# Minibinder designs against a Sporomusa Dna2/Cas4 domain-containing protein

The target is a Dna2/Cas4 domain-containing protein from Sporomusa, or possibly one domain of it.

Target sequence: MLLLLGCVLAFVFYYWFHSRRTANLSVYLTDHYMRINEPIPICGAPDAVWIDRNGVLIVGDYKSRMSGQVQDSDIIQLSVYKVLLEHTQRRTVSNKGYLHFKNGRRVCVKLLAEKEIIAIYKQYQKIINGELKARCTNQNGYCQYCSYLDIC

Starting binder sequence: RLYAYFGNLDLPPKGGSSSRFLFLAYIDENGNVLFVLLGELTLDGKIEIKKEYFPSKKVKNPEKAYKELKKFAEKLEKELNKRFR

This is the structural model for those sequences.
């Protein structure tokens, strides 16, 4: 009698615990444009944002490729979405995001910190500033706005 | 003020590891796209510009500009993927 009751309670707790883990996400935003000025001037529109029971936001993106292979550019893109959400939604955003591949696979990835995104942005800023200087010193004509000849 | 739009291209991996292509557009406050950079992260973590695009189409609304950038990225992605087949 007592042993049977203990087994039933353990089983009920297992189902309850497992059910809570698998069923607690709802849609928060889809294809929502966001723009911030601080810490860096960035914008974007995540494909999907979910919210869990604790109010934590989770970013996702849909990829057109069949492979479930994660690319560095995928992580950077999701991490920018995380930064945008943190500054626009005033909610905690998960440091894990989801990639949905065309083959039906869903892959969970760890996202970059805000400081790492700022560093990437500053690297682009440095390149752009150098390219603008190079363009100003290049020959005129129909290529005057090109920093590199392969566009002209 | 200029805003950086971060995207990526869904291309097969090249030399080393995962795809390193970044799609970065600069958009003004009115939604005009000034230029688009296709960059590649090198193995040492630096960014190397592979191509620049200067859109001729003006978009008067920042919220519509990202949709045009998504369409442009998808078109470019399809075009480049054909060249790898």
């Amino acid at each position: 009698m007592l042993l049977l009751l203990g087994c039933v309670l353990a089983f009920v707790f297992y189902y309850w615990f497992h059910s809570r883990r698998t069923a607690n996400l709802s849609v928060y935003l889809t294809d929502h444009y966001m723009r911030i000025n601080e810490p860096i001037p960035i914008c974007g529109a995540p494909d999907a944002v979910w919210i869990d029971r604790n109010g934590v936001l989770i970013v996702g993106d849909y990829k057109s490729r069949m492979s479930g292979q994660v690319q560095d550019s995928d992580i950077i893109q999701l991490s920018v979405y995380k930064v945008l959400l943190e500054h626009t939604q005033r909610r905690t955003v998960s440091n894990k995001g989801y990639l949905h591949f065309k083959n039906g696979r869903r892959v969970c990835v760890k996202l970059l910190a805000e400081k790492e995104i700022i560093a990437i942005y500053k690297q682009y800023q440095k390149i752009i500033n150098g390219e603008l200087k190079a363009r100003c010193t290049n020959q005129n004509g129909y290529c005057q706005y090109c920093s590199y000849l392969d566009i002209c | 003020r200029l805003y950086a739009y971060f995207g990526n291209l869904d291309l097969p991996p090249k030399g080393g590891s995962s795809s390193r292509f970044l799609f970065l557009a600069y958009i003004d406050e009115n939604g005009n796209v000034l230029f688009v950079l296709l960059g590649e992260l090198t193995l040492d973590g630096k960014i190397e510009i592979k191509k620049e695009y200067f859109p001729s189409k003006k978009v008067k609304n920042p919220e519509k500009a990202y949709k045009e950038l998504k369409k442009f990225a998808e078109k470019l992605e399809k075009e480049l993927n054909k060249r790898f087949r």

All structures and binding effects here are computational predictions, and none is a laboratory measurement.

## Design 1: Ser18Tyr and Ile47Met

Binder Ser18, in a loop, grazes target Val70 and Gln71. Binder Ile47, on strand 4, rests against target Gln123, Tyr124 and Ile127, with a backbone hydrogen bond to Gln123.

The predicted effect of the swaps on target engagement is negligible, and the starting design remains the running best. The binder repositions, with Tyr18 only brushing Gln71. Met47 loses Gln123 but keeps Tyr124 and Ile127, suggesting that this patch accepts more than one hydrophobic shape.

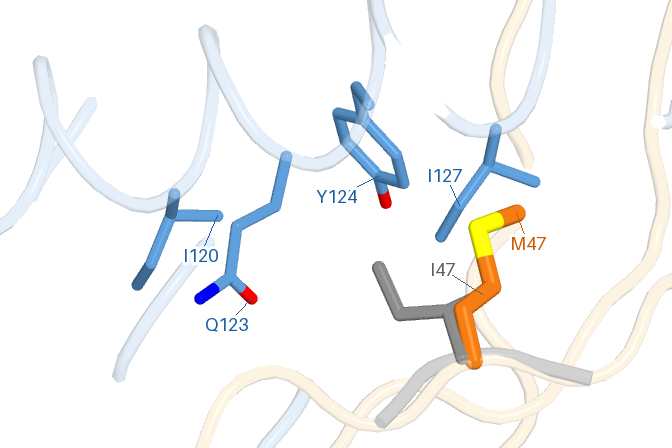
Ile47Met near target Ile120, Gln123, Tyr124 and Ile127, with the old side chain gray, the new one orange and target residues blue. Throughout, dashed lines are the polar contacts of just the one model drawn; only those that persist from model to model count as bonds in the text.

## Design 2: Arg1Gln

Arg1, at the binder's N-terminus, lies against target Asn37 and Pro41 and hydrogen-bonds to the side chain and backbone of Asn37.

The swap is predicted to be favorable and becomes part of the running best. Gln1 keeps only Pro41, so the Asn37 bonds appear dispensable. Elsewhere, binder Phe6 trades target Tyr121 for Ile76, and binder Tyr26 gains a hydrogen bond to target Gln125, while other bonds lapse. The local contacts do not explain the gain.

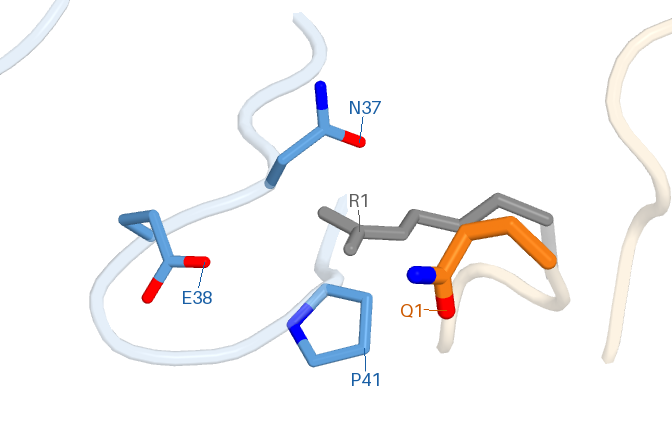
Arg1Gln beside target Asn37, Glu38 and Pro41.

## Design 3: Tyr3Lys

Binder Tyr3, on strand 1, nestles among target Arg35, Ile36, Asn37, Pro41, Ile42 and Cys43, and hydrogen-bonds to Asn37.

For predicted binding, Tyr3Lys is very harmful, and it is dropped. Lys3 keeps the hydrogen bond and most of the same neighbors, but the binder moves. A flexible chain probably fills this site less well than a flat ring, and it brings positive charge near target Arg35.

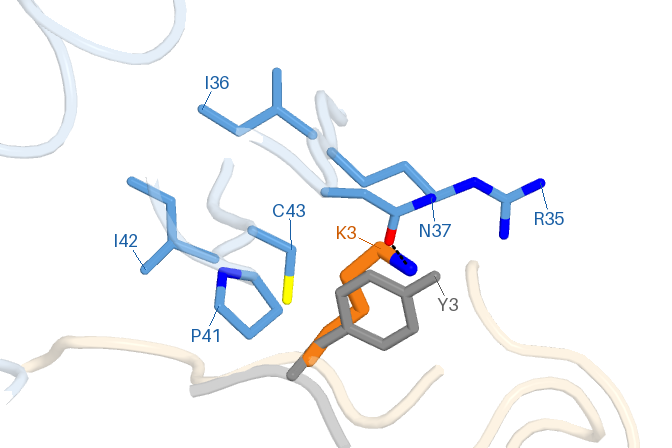
Tyr3Lys among target Arg35, Ile36, Asn37, Pro41, Ile42 and Cys43.

## Design 4: Asn8Ser and Phe35Arg

Binder Asn8, on strand 1, hydrogen-bonds to target Lys63, Asp74 and Gln77. Binder Phe35, on strand 3, leans on target Ile128 and Leu132.

In the model the change seems to help, and both swaps join the running best. With the binder reseated, Ser8 hydrogen-bonds to Ser73 and Asp74 and sits against Gln77. Arg35 retains Ile128, bonds to that residue's backbone, and uses its own backbone to bond to target Tyr124. A small hydroxyl may suit the polar site, while arginine offers both a greasy stem and a polar tip. Neither swap can be credited alone.

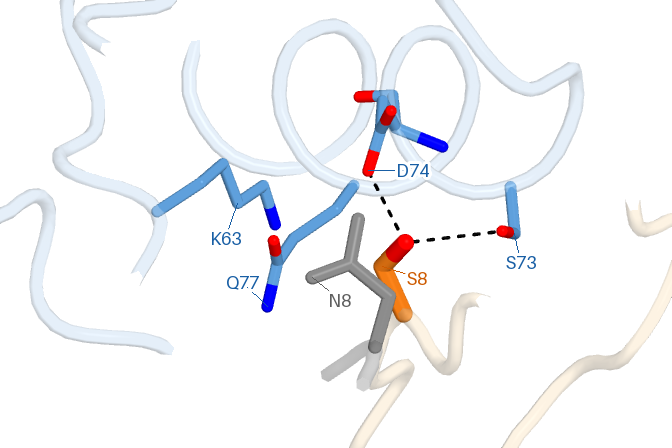
Asn8Ser with target Lys63, Ser73, Asp74 and Gln77.

## Design 5: Glu29Val and Glu68Met

Binder Glu29, in a loop, makes faint contact with target Arg35. Binder Glu68, on the helix, has no persistent target partner.

This variant is predicted to bind about the same, so the running best stands. The binder shifts, Val29 makes a backbone hydrogen bond to target Arg35, and Met68 still has no partner. A backbone bond needs no particular side chain, which may be why the acid is expendable.

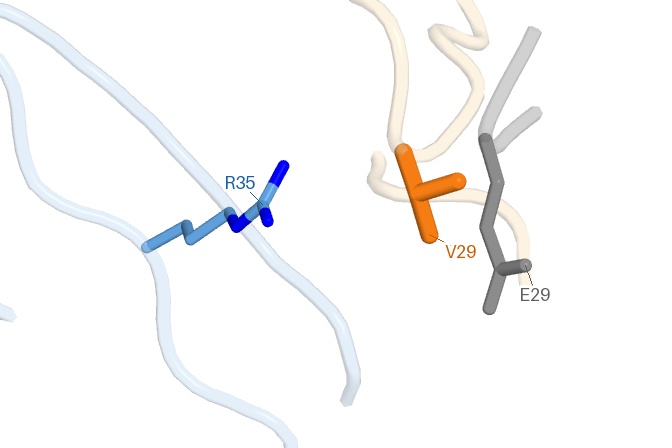
Glu29Val next to target Arg35.

## Design 6: Ala25Tyr

Binder Ala25, on strand 2, hydrogen-bonds through its backbone to target Tyr124.

Modelled engagement of the target wanes sharply, and the swap is discarded. Tyr25 merely skims Tyr124. Binder Leu22 also loses target Ile76, and binder Ile47 loses its backbone bond to target Gln123. The likely problem is bulk: a large ring may disturb the binder's sheet where it needs to lie close to the target.

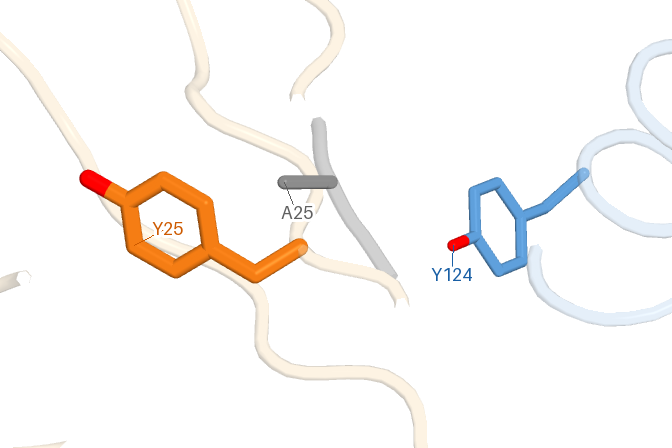
Ala25Tyr beside target Tyr124.

## Design 7: Val36Phe and Leu76Arg

Neither binder Val36, on strand 3, nor binder Leu76, on the helix, makes lasting contact with the target.

Predicted target engagement is greatly reduced relative to the running best, which is retained. The new residues also stay off the target, yet the binder moves, loosening binder Asp10 from target Arg65 and binder Glu63 from target Tyr33. Direct contacts offer no explanation. Added bulk or charge may upset the binder's own fold.

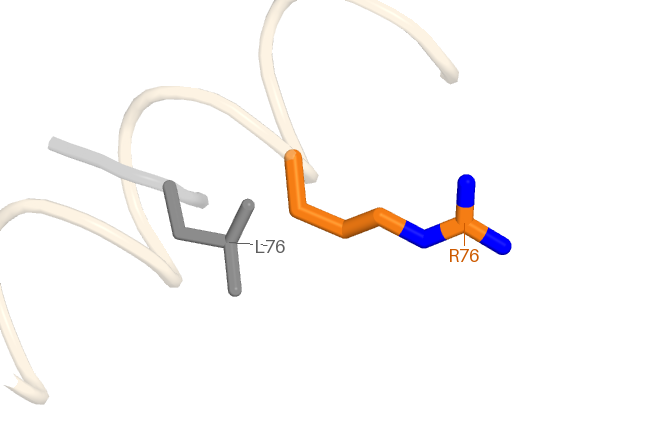
Leu76Arg, with the old binder overlaid on the new pose and no target residue close enough to draw.

## Design 8: Tyr5Phe and Ile47Leu

Binder Tyr5, on strand 1, lightly touches target Cys43 and Gln77. Binder Ile47 contacts target Ile127 and makes a backbone hydrogen bond to target Gln123.

The pair is computed to be favorable and is carried into the running best. Phe5 just brushes Cys43, and Leu47 settles against target Tyr124. As the binder adjusts, its Phe6 and Leu22 also reach Tyr124, although its Leu37 loses that contact. Nonpolar packing around this ring may account for the gain, but the two swaps cannot be separated.

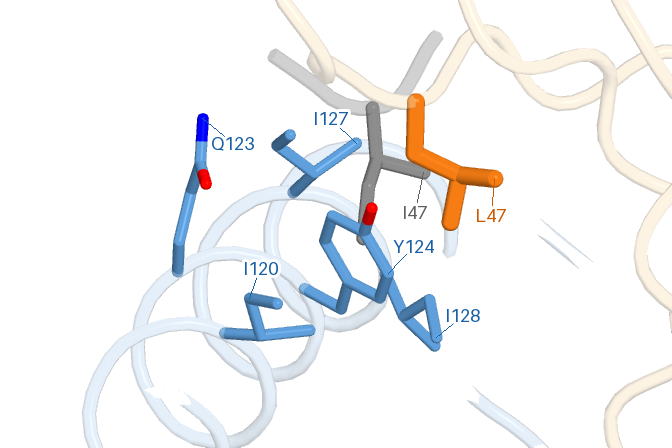
Ile47Leu near target Ile120, Gln123, Tyr124, Ile127 and Ile128.

## Design 9: Leu24Gln and Ser56Glu

Binder Leu24, on strand 2, grazes target Ile128. Binder Ser56, in a loop, has no regular target contact.

For binding, these swaps are predicted to be highly detrimental, and neither is kept. Gln24 lies against target Tyr124, Glu56 finds no partner, and binder Leu41 loses target Asp72 and Ser73. Placing a polar amide on a largely hydrophobic surface is a plausible cost, though Glu56 may contribute.

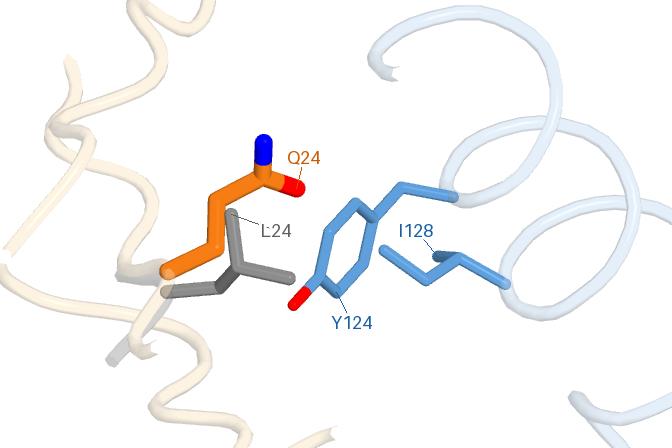
Leu24Gln with target Tyr124 and Ile128.

## Design 10: Arg20Val and Lys57Tyr

Both swaps remove a positive charge from a binder loop. Arg20 sits loosely by target Gln71, Asp72 and Ser73, while Lys57 has no stable partner.

The change seems to hurt predicted binding, so the running best stays. Val20 rests on Asp72 and Ser73, and Tyr57 remains out of contact. The binder shifts, and its Leu41 loses those same target residues. Valine cannot complement the charge of Asp72 as arginine can, which may matter, but its effect is not isolated.

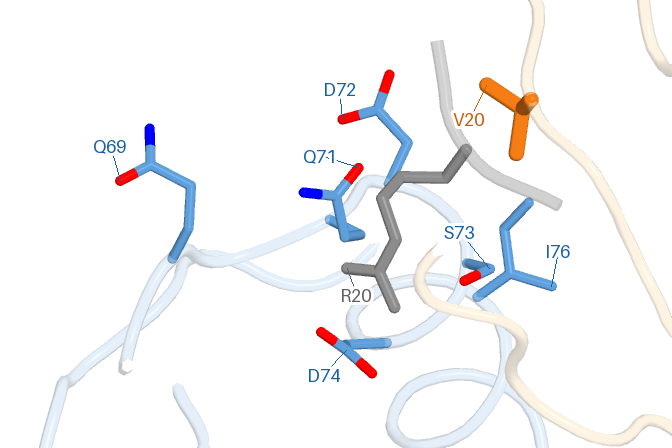
Arg20Val near target Gln69, Gln71, Asp72, Ser73, Asp74 and Ile76.

## Design 11: Gly7Gln and Leu37Asp

Binder Gly7, on strand 1, is in slight contact with target Gln77. Binder Leu37, on strand 3, rests on target Ile128.

This variant is expected to bind the target better, and it becomes the running best. Gln7 still only skims Gln77, while Asp37 meets and hydrogen-bonds to target Tyr124. In the adjusted complex, binder Leu2 reaches target Tyr148 and binder Ser8 bonds to target Lys63 and Gln77. A carboxylate suits a tyrosine hydroxyl, and replacing glycine may steady the strand. Either could underlie the gain.

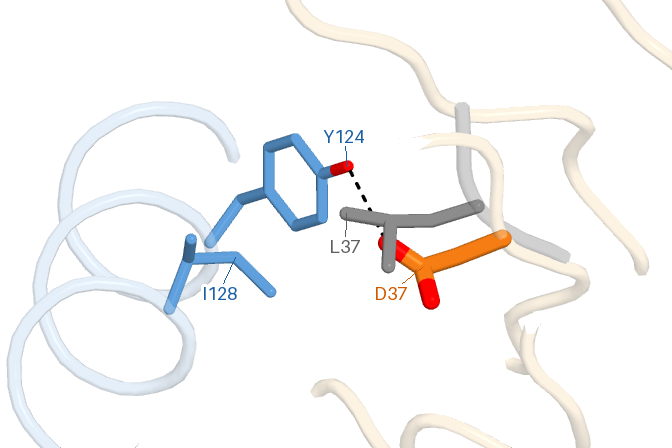
Leu37Asp beside target Tyr124 and Ile128.

## Design 12: Pro13Glu and Tyr26Leu

Binder Pro13, in a loop, brushes target Gln71. Binder Tyr26, on strand 2, spans target Tyr121, Tyr124 and Ile128.

Computed engagement persists essentially unchanged, and the swaps are not adopted. Glu13 makes no lasting contact. Leu26 gives up Tyr121 but holds Tyr124 and Ile128, suggesting that hydrophobic coverage matters more here than an aromatic ring.

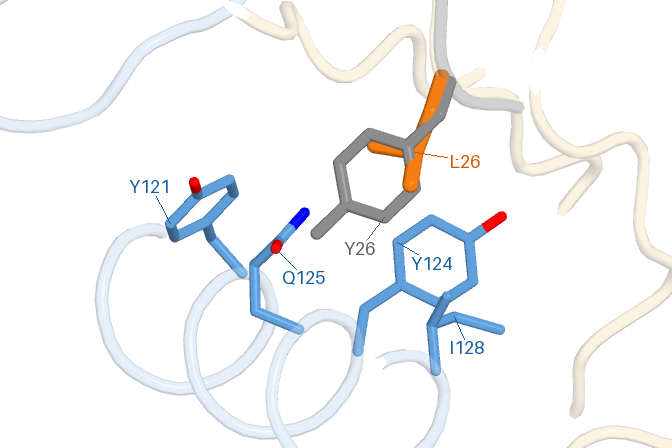
Tyr26Leu with target Tyr121, Tyr124, Gln125 and Ile128.

## Design 13: Phe21Tyr

Binder Phe21, on strand 2, has only marginal contact with target Ser73.

Predicted target engagement is comparable to the running best, which keeps its place. Tyr21 is just as marginal, and its added hydroxyl apparently finds no target partner.

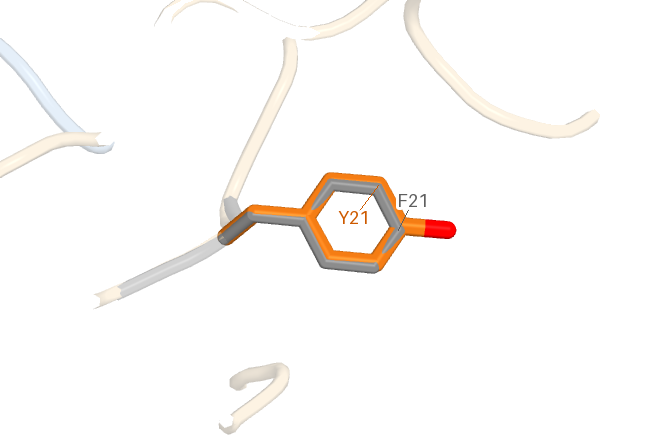
Phe21Tyr, with no target residue near enough to be shown.

## Design 14: Ile27Phe and Glu63Gln

Binder Ile27, on strand 2, grazes target Cys43. Binder Glu63, on the helix, lies against target Tyr33.

The predicted effect is unfavorable, and the pair is set aside. Gln63 keeps Tyr33, and Phe27 presses more fully on Cys43, but binder Tyr3 loses target Ile36, Ile42 and Cys43. The new ring may crowd Tyr3 out of its site, although a cost from Gln63 is not excluded.

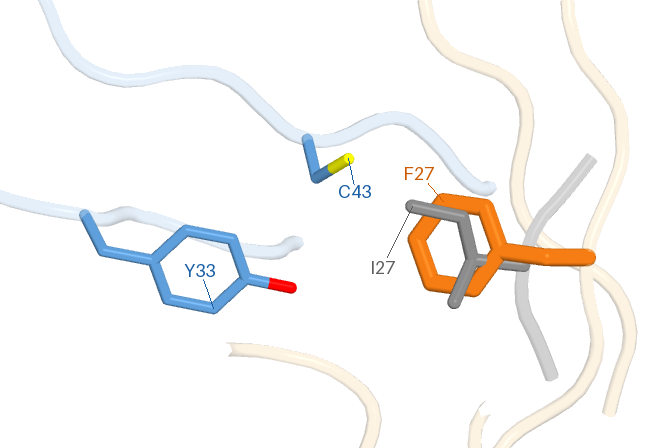
Ile27Phe near target Tyr33 and Cys43.

## Design 15: Ala25Gln and Lys70Ala

Binder Ala25 now touches target Tyr124 only lightly. Binder Lys70, on the helix, forms a salt bridge with target Asp47.

For predicted binding, the combination is severely harmful and is rejected. The model cannot place this variant reliably, so its contacts are unknown. Alanine cannot make the salt bridge, and glutamine, like tyrosine earlier, may be too large for position 25. Either or both could be responsible.

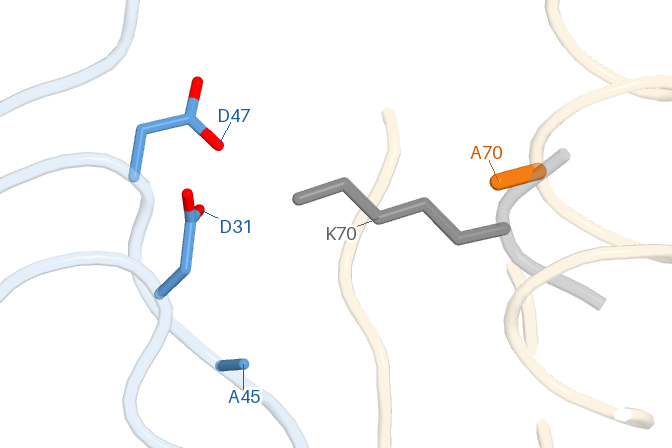
Lys70Ala, with the variant overlaid on the earlier design's pose near target Asp31, Ala45 and Asp47.

## Design 16: Gly45Gln and Pro62Thr

Binder Gly45, on strand 4, makes a backbone hydrogen bond to target Gln123. Binder Pro62, on the helix, skims target Tyr33 and Arg35.

The change seems to hurt predicted binding badly, and the running best is unchanged. No trustworthy bound arrangement emerges. Glycine permits unusual backbone angles and proline restricts them, so either swap might distort the binder, but there are no contacts to confirm this.

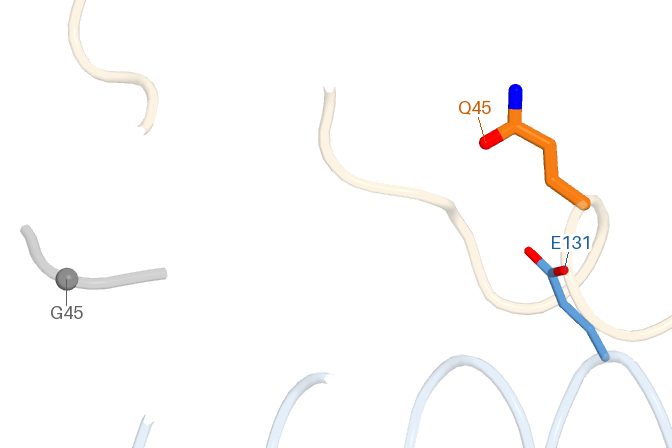
Gly45Gln, with the variant overlaid on the earlier design's pose and target Glu131 drawn.

## The resulting binder

Design 11 is the overall best, carrying Arg1Gln, Tyr5Phe, Gly7Gln, Asn8Ser, Phe35Arg, Leu37Asp and Ile47Leu. It is predicted to bind far better than the start, and its interface is modelled with confidence.

Final binder sequence: QLYAFFQSLDLPPKGGSSSRFLFLAYIDENGNVLRVDLGELTLDGKLEIKKEYFPSKKVKNPEKAYKELKKFAEKLEKELNKRFR

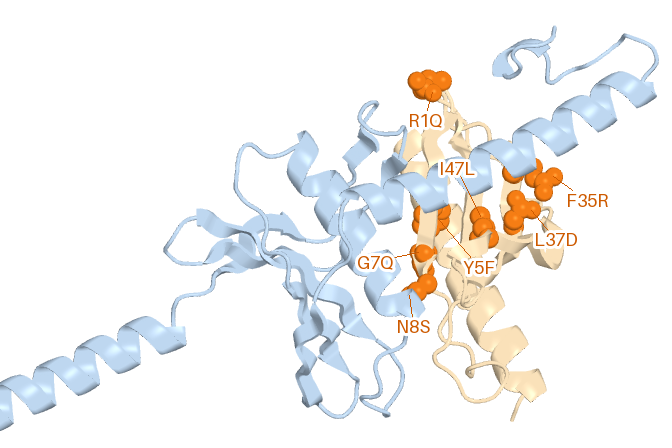
The whole final complex, with the target pale blue, the binder pale orange and side chains that differ from the start as orange spheres.

## What this target wants from a binder

The predictions favor a binder strand that pairs with the target's backbone, as binder Ala4 does with target Pro41 and Cys43, with an aromatic Tyr3 seated alongside. Binder Phe6 adds nonpolar contact with target Val80 and Tyr121.

Target Tyr124, Ile127 and Ile128 form a helical patch that favors hydrophobic side chains at binder positions 24, 26, 47 and 49, with some freedom of shape at 26 and 47. Polar partners fit around it: binder Asp37 bonds to target Tyr124, and binder Arg35 pairs with target Glu131.

Elsewhere, the favored design places a small hydrogen-bonding Ser8 by target Lys63 and Gln77. It also matches charges, with binder Asp10, Arg20 and Lys70 facing target Arg65, Asp72 and Asp47, respectively.

The predictions argue most directly against lysine at binder position 3 and bulk at 25. On evidence from paired swaps only, they also discourage a polar residue at 24, a ring at 27, removing the charge at 20 or 70, and replacing Gly45 or Pro62. Binder Val36 and Leu76 are best left alone too, since changing them together is predicted to be costly even though neither steadily contacts the target.